Engineer: What surface does this nanobody cover on the DUF1902 domain-containing protein from the Burkholderia cepacia complex? These are the starting sequences.

Target: MGHDRASLVKVTIKREDGMLFAKSADLEGLFVCAATNEQLSKRLMQAIAKLASFTSGVEVRVDPVLEGGATASDRPIDKFIVHYAAA

Nanobody: QVQLVESGGGLVQPGGSLRLSCAASGFTISTYLMAWFRQAPGKEREGVSWLSPIDGRTTYVDSVKDRFTISRHNANNTVYLQMNMLKPEDTAIYYCAAGIIVGPITNAGFYDYWGQGTQVTVSS

The predicted pose of the binder on its target:
Amino acid sequence: MGHDRASLVKVTIKREDGMLFAKSADLEGLFVCAATNEQLSKRLMQAIAKLASFTSGVEVRVDPVLEGGATASDRPIDKFIVHYAAA
Amino acid sequence: QVQLVESGGGLVQPGGSLRLSCAASGFTISTYLMAWFRQAPGKEREGVSWLSPIDGRTTYVDSVKDRFTISRHNANNTVYLQMNMLKPEDTAIYYCAAGIIVGPITNAGFYDYWGQGTQVTVSS
């Protein structure tokens, strides 16, 4: 009997010339850009879910890790928990 | 309403040129990976050209390299594909696509928005 499993995805975020860019060593192929912190966090959850599901072959659920009570508008979310469904 | 609309396709002789346009509405293309795909009769849809939102880097499948040029014009929210030295093998429906993921650019399943396509026919 298998358990659902989870993993942490950490993203590196850079801001240059009014644009935000994110990638991750934890998830190959993850590269996303956005104009605002909120847009970036939303796109990251969508992109992480799509890539993790494609790679694992199962459906996933992605949750942000909120530190210090911060919201996406205050600073970009850079950690996500990926929950994998049992195959 | 999000929409991508391709135009500029048609019938052209081998060696000829066409310029395809992809007008986007309901979103701003500047932060998306923009791409052209094509589908020839009886074949799978294949990637042709890509324009990165990050640095404007362009990428091409080998069969069109040095003949096709992707570009964009942010003020009119439009992407272009200039096609030169056209060959009968280039005959296909050409589709414009936009995606938030920049990494696995050849996988059509990762694109968020698609146009309806424009027919390009290269025939003597």

Analyst: It covers a helical face running from Arg43 to Phe54, and neighboring strands carrying Met19, Phe21, Phe31 and Cys33. Numbering is sequential along each chain, not by antibody convention. All structures and outcomes here come from computation, with nothing measured experimentally.

Engineer: The first round changes binder threonine 31 to histidine, in CDR1. The threonine touches target Met19, Cys33 and Ala34, and hydrogen-bonds to Arg43 through backbone and side chain.

Analyst: That is predicted to destabilize the complex, and no reliable pose emerges. A ring may be too bulky to preserve those hydrogen bonds.

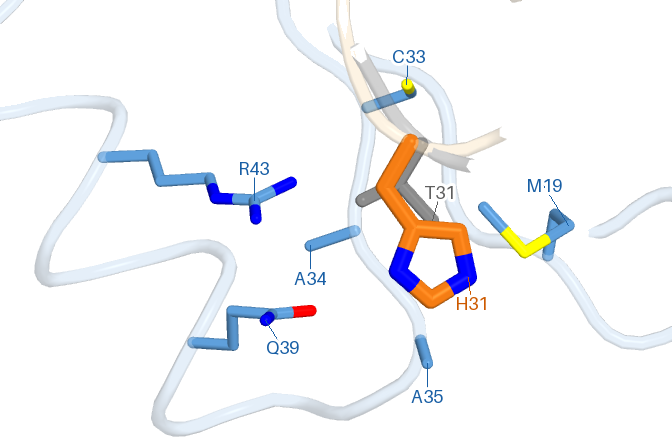
Threonine 31 to histidine near target Met19, Cys33 and Arg43, with the old side chain gray, the new orange and target residues blue. Only one of the repeated predictions is pictured each time, with dashes for its possible hydrogen bonds; the text goes by what most predictions agree on, which may be fewer bonds.

Engineer: What about asparagine 107 to arginine, in CDR3? The asparagine only grazes target Phe54.

Analyst: It comes out ahead in the prediction and is kept. Arg107 lies against Phe54, probably because its long chain and flat, charged tip suit an aromatic ring. Binder Val102 also gains target Val32, while contacts elsewhere with Lys50 and Gly29 drop away.

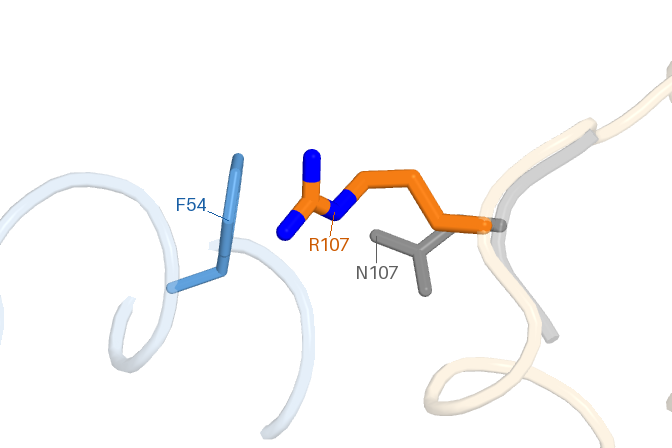
Asparagine 107 to arginine beside target Phe54.

Engineer: And phenylalanine 110 to leucine? This CDR3 residue rests on target Leu51 and Phe54, its backbone hydrogen-bonding to Lys50.

Analyst: The prediction is essentially unchanged, so phenylalanine stays. Leucine covers the same hydrophobic pair, and binder Tyr111 now supplies the backbone bond. An aromatic ring seems dispensable here.

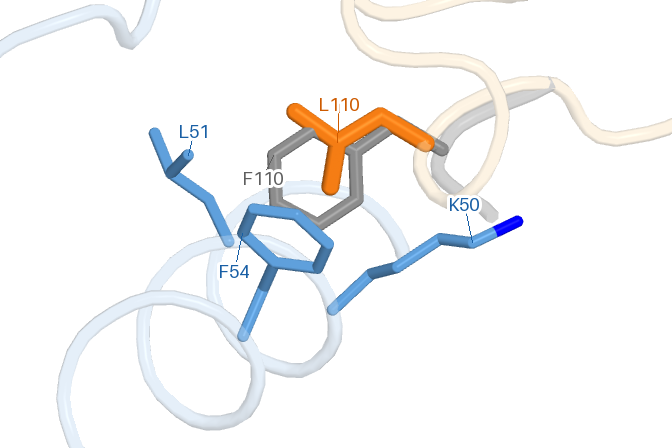
Phenylalanine 110 to leucine near target Lys50, Leu51 and Phe54.

Engineer: In CDR2, what does proline 53 to valine do? The proline sits against target Cys33.

Analyst: It is computed to be strongly unfavorable, with the binder's placement uncertain. Valine is also small and hydrophobic, so proline's restraint on the backbone may be what matters.

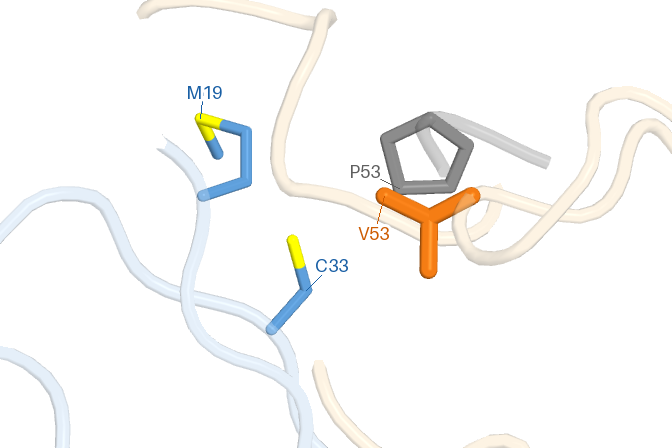
Proline 53 to valine near target Met19 and Cys33.

Engineer: Next is isoleucine 101 to phenylalanine, where CDR3 meets target Ala47 and Leu51.

Analyst: This falls far behind in the prediction. The ring touches Val32, Ala47 and Lys50, and binder Gly103 gains a backbone bond to Gly29, but Val102 loses Val32. The extra bulk may displace the loop between helix and strand.

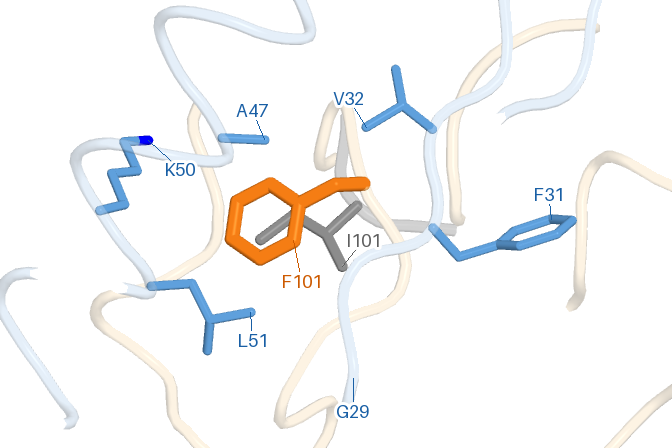
Isoleucine 101 to phenylalanine among target Val32, Ala47, Lys50 and Leu51.

Engineer: Its neighbor lies against target Arg43 and Gln46. How does isoleucine 100 to leucine fare?

Analyst: It is predicted to destabilize the complex greatly, leaving no dependable pose. The two are isomers, which suggests that isoleucine's branching near the backbone is important.

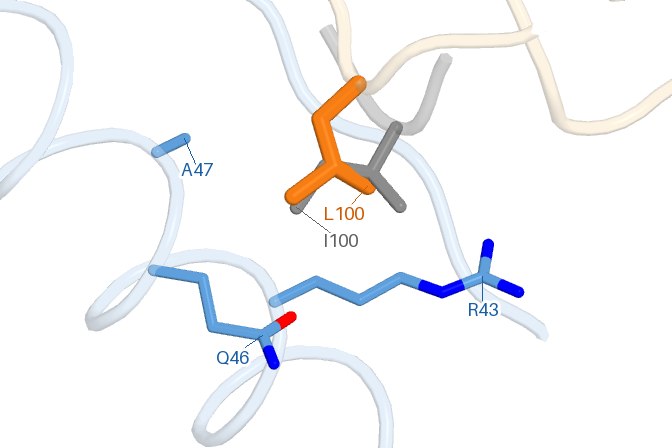
Isoleucine 100 to leucine near target Arg43, Gln46 and Ala47.

Engineer: This round pairs threonine 31 to alanine with tyrosine 32 to histidine. Both CDR1 residues contact target Arg43, and the threonine also touches Met19 and Ala34.

Analyst: The pair is computed to be highly unfavorable, and the pose is unresolved. Losing threonine's hydroxyl or shrinking the ring could weaken the hold on Arg43, but their effects cannot be separated.

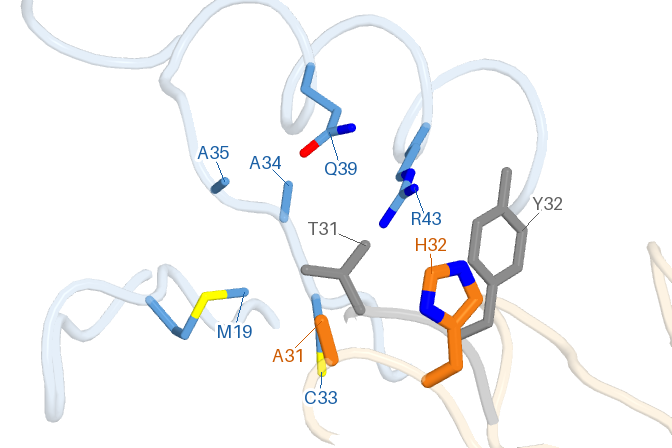
Threonine 31 to alanine and tyrosine 32 to histidine near target Met19, Ala34 and Arg43.

Engineer: Suppose proline 53 to valine, at target Cys33, comes with tyrosine 111 to phenylalanine, where CDR3 brushes Lys50?

Analyst: Together they come out far behind in the prediction. Val53 still touches Cys33 and Phe111 still brushes Lys50, so the contacts don't explain it. The valine alone was already costly and could account for the result.

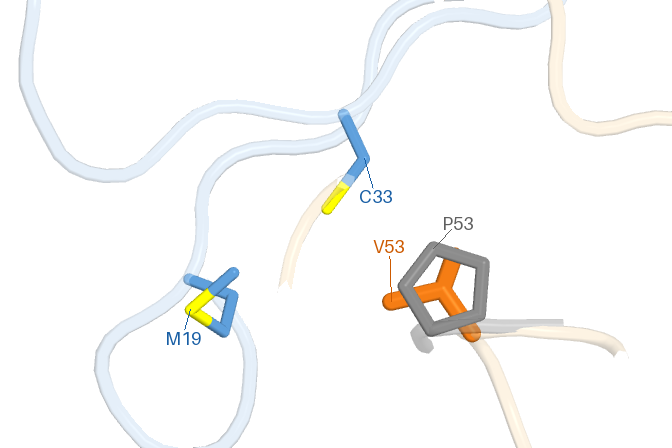
Proline 53 to valine beside target Met19 and Cys33.

Engineer: What about proline 53 to arginine, at that same Cys33 contact?

Analyst: It is predicted to destabilize the complex severely, with no trustworthy placement. Arginine removes the backbone restraint too, and its length and charge probably suit this nonpolar spot poorly.

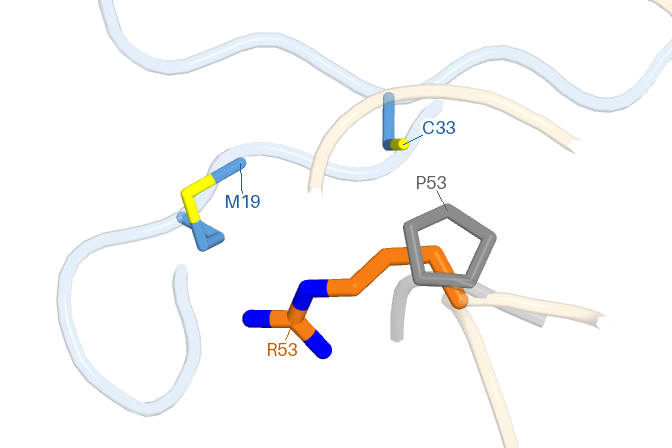
Proline 53 to arginine near target Met19 and Cys33.

Engineer: Now valine 102 to leucine, in CDR3. The valine touches target Phe31 and Val32 and forms a backbone-to-backbone hydrogen bond with Phe31.

Analyst: That is computed to be favorable and joins Arg107 in the best design so far. Leucine keeps those interactions and reaches Cys33, while binder Ile101 regains Lys50 and Pro104 regains Gly29. One more carbon seems to fill space along the strand without disturbing the backbone pairing.

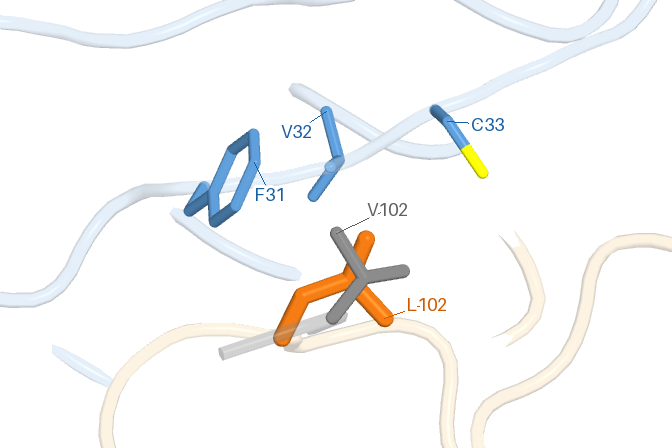
Valine 102 to leucine along target Phe31, Val32 and Cys33.

Engineer: How about isoleucine 100 to glutamate, where the binder meets target Arg43 and Gln46?

Analyst: It comes out far behind in the prediction, without a credible pose. Although glutamate could in principle pair with Arg43, this position apparently needs compact packing against the nonpolar stems of those side chains.

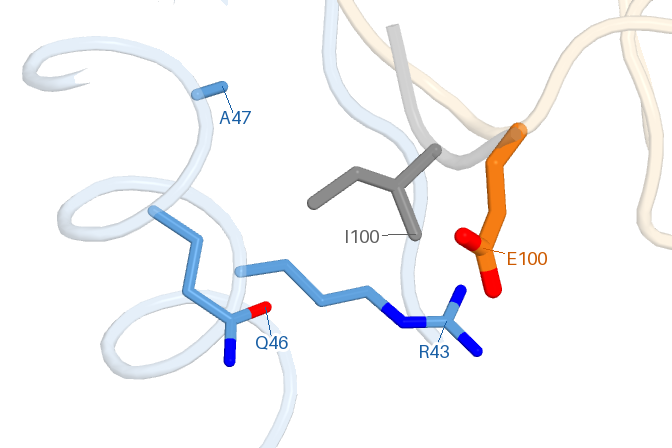
Isoleucine 100 to glutamate near target Arg43 and Gln46.

Engineer: Then tyrosine 32 to leucine with leucine 102 to phenylalanine? The former contacts target Arg43, the latter Phe31, Val32 and Cys33.

Analyst: The combination is computed to be very unfavorable, and its placement is unclear. Either removing the ring beside Arg43 or crowding the strand could be responsible.

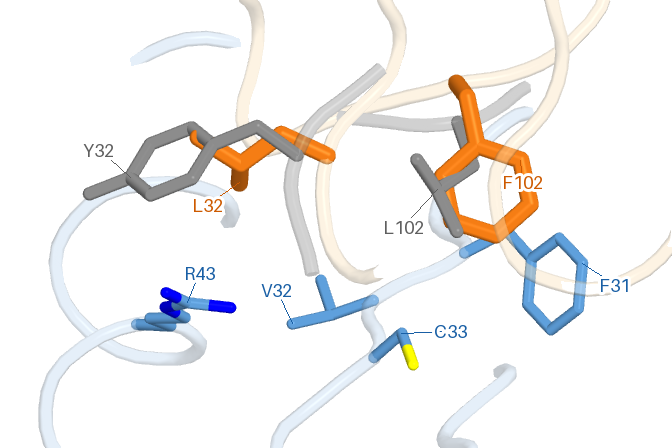
Tyrosine 32 to leucine and leucine 102 to phenylalanine near target Phe31, Val32, Cys33 and Arg43.

Engineer: What happens with isoleucine 100 to tyrosine, again facing target Arg43 and Gln46?

Analyst: It is predicted to destabilize the complex substantially. Tyrosine keeps both contacts and adds a hydrogen bond to Gln46, yet binder Leu102 loses Val32 and Pro104 loses Gly29. Replacing the compact, branched side chain may shift CDR3, at a cost the new bond cannot repay.

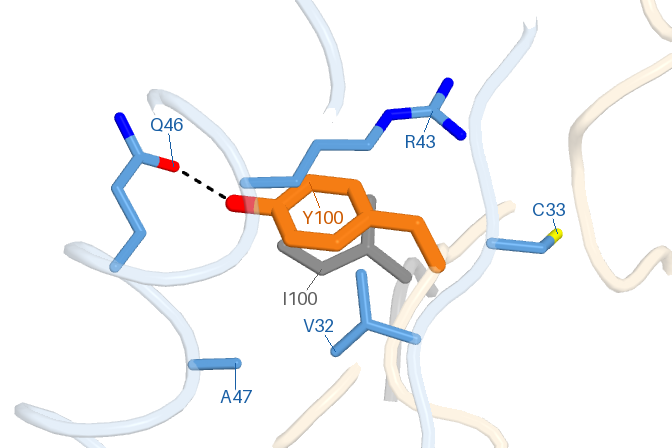
Isoleucine 100 to tyrosine near target Val32, Arg43 and Gln46.

Engineer: And isoleucine 100 to leucine at that Arg43 and Gln46 contact, now with binder Leu102 present?

Analyst: Again it falls far behind in the prediction, with no settled pose. The apparent need for isoleucine's shape persists despite the nearby edit.

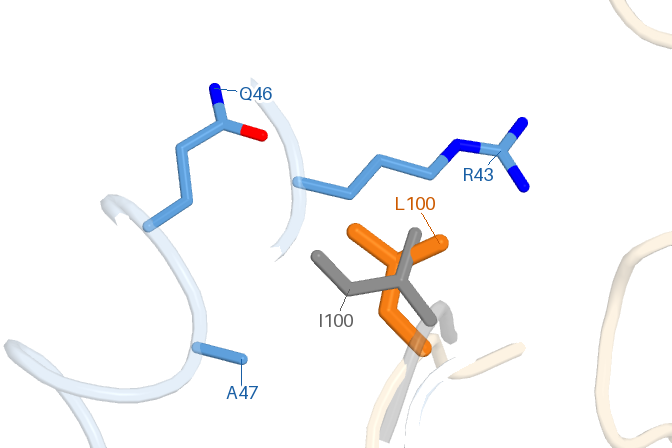
Isoleucine 100 to leucine beside target Arg43, Gln46 and Ala47.

Engineer: Back in CDR1, what about tyrosine 32 to proline? The tyrosine leans on target Arg43.

Analyst: That is computed to be strongly unfavorable, and the pose is doubtful. Proline offers arginine no aromatic face, and may also distort the backbone beside binder Thr31.

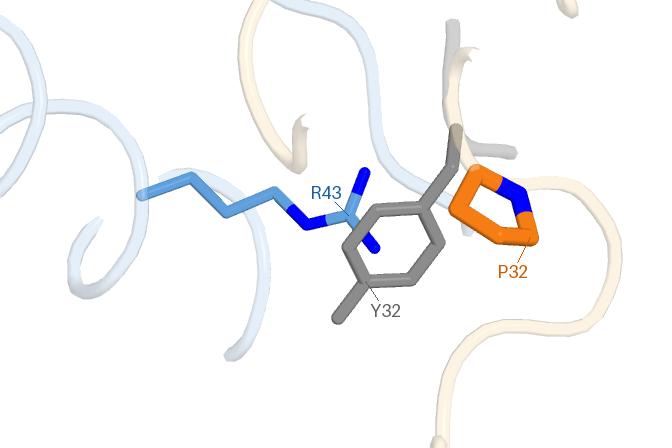
Tyrosine 32 to proline near target Arg43, with the variant overlaid on the earlier design's pose.

Engineer: This round combines glycine 109 to alanine and phenylalanine 110 to leucine, in CDR3. The glycine skims target Lys50, and the phenylalanine contacts Lys50, Leu51 and Phe54.

Analyst: The pair is predicted to stabilize the complex, and both carry forward. Ala109 touches Phe54, Leu110 keeps the ring's partners, and Tyr111 gains a backbone bond to Lys50. Binder Ile100 trades Gln46 for Ala47. Leucine alone was neutral in an earlier design, so alanine's added methyl may help, by itself or in combination.

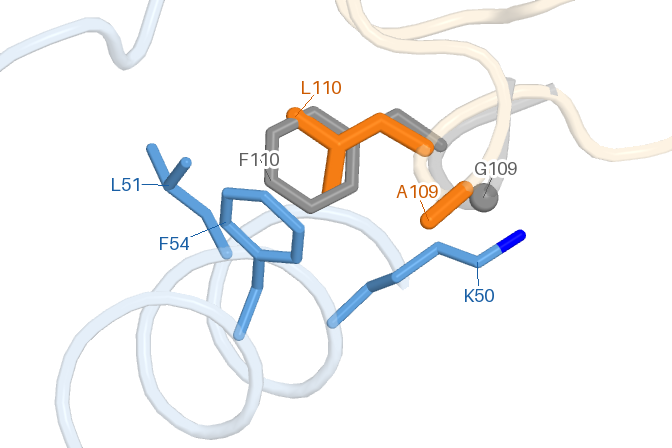
Glycine 109 to alanine and phenylalanine 110 to leucine near target Lys50, Leu51 and Phe54.

Engineer: What of proline 53 to glutamine with tyrosine 111 to phenylalanine? The proline touches target Cys33, and the tyrosine's backbone bonds to Lys50.

Analyst: They come out far behind in the prediction. Phe111 retains its bond, but Gln53 makes no consistent target contact and binder Pro104 loses Gly29. Losing proline is the likelier cause, given earlier rounds, though neither edit is isolated.

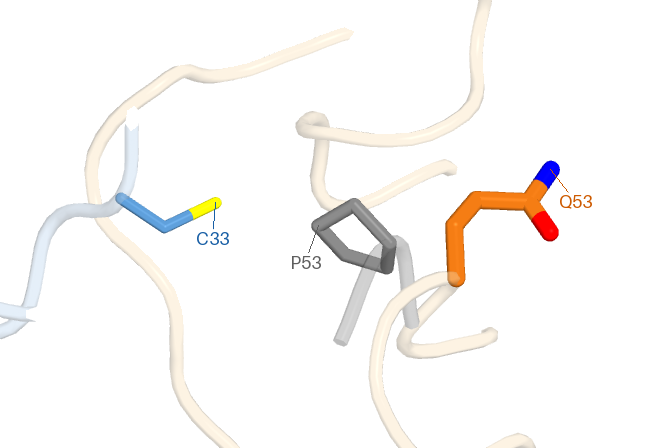
Proline 53 to glutamine near target Cys33.

Engineer: And isoleucine 101 to leucine, where the binder now touches target Ala47 and Lys50?

Analyst: It comes out level in the prediction, so isoleucine remains. Leucine contacts Leu30, Ala47 and Leu51, while binder Pro104 loses Gly29. This site seems to accept a reshaped side chain of equal size, unlike the larger phenylalanine.

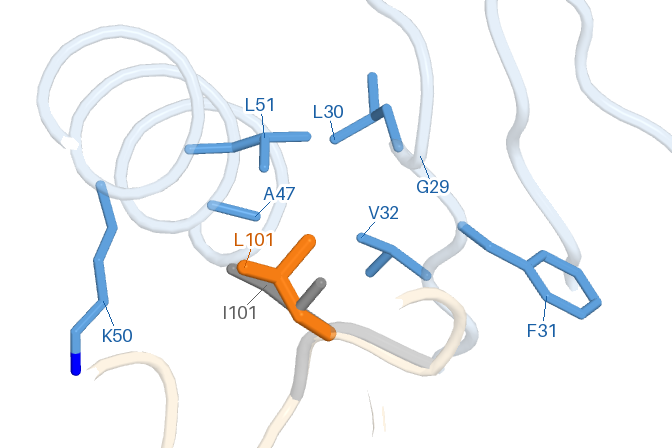
Isoleucine 101 to leucine among target Leu30, Ala47, Lys50 and Leu51.

Engineer: Which design is best overall?

Analyst: The one carrying Leu102, Arg107, Ala109 and Leu110. It comes out far ahead of the start in the prediction, with a confidently modelled interface.

Final sequence: QVQLVESGGGLVQPGGSLRLSCAASGFTISTYLMAWFRQAPGKEREGVSWLSPIDGRTTYVDSVKDRFTISRHNANNTVYLQMNMLKPEDTAIYYCAAGIILGPITRAALYDYWGQGTQVTVSS

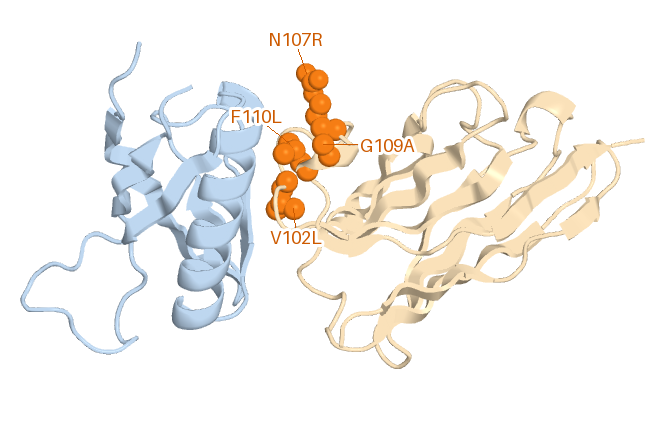
The final complex, with the target pale blue, the binder pale orange and side chains that differ from the start as orange spheres.

Engineer: So what does this target want from a binder?

Analyst: Around target Arg43, the predictions favor binder Thr31 for hydrogen bonding, Tyr32 for its aromatic face and Ile100 for its branched shape. Along the strands, they favor rigid Pro53 against Cys33, and Leu102 for hydrophobic packing and backbone pairing with Phe31. Position 101 suits a medium aliphatic side chain beside Ala47. Target Phe54 is best covered by binder Arg107, Ala109 and Leu110 together. Binder Ile54 against Phe21 and Phe31, and the Asp112 salt bridge to Lys50, appear in both the starting and final models but are untested.

The predictions argue against replacing Pro53 or Ile100, even conservatively, disturbing the CDR1 pair at Arg43, or putting aromatic bulk at 100 or 101, even when it brings an extra hydrogen bond.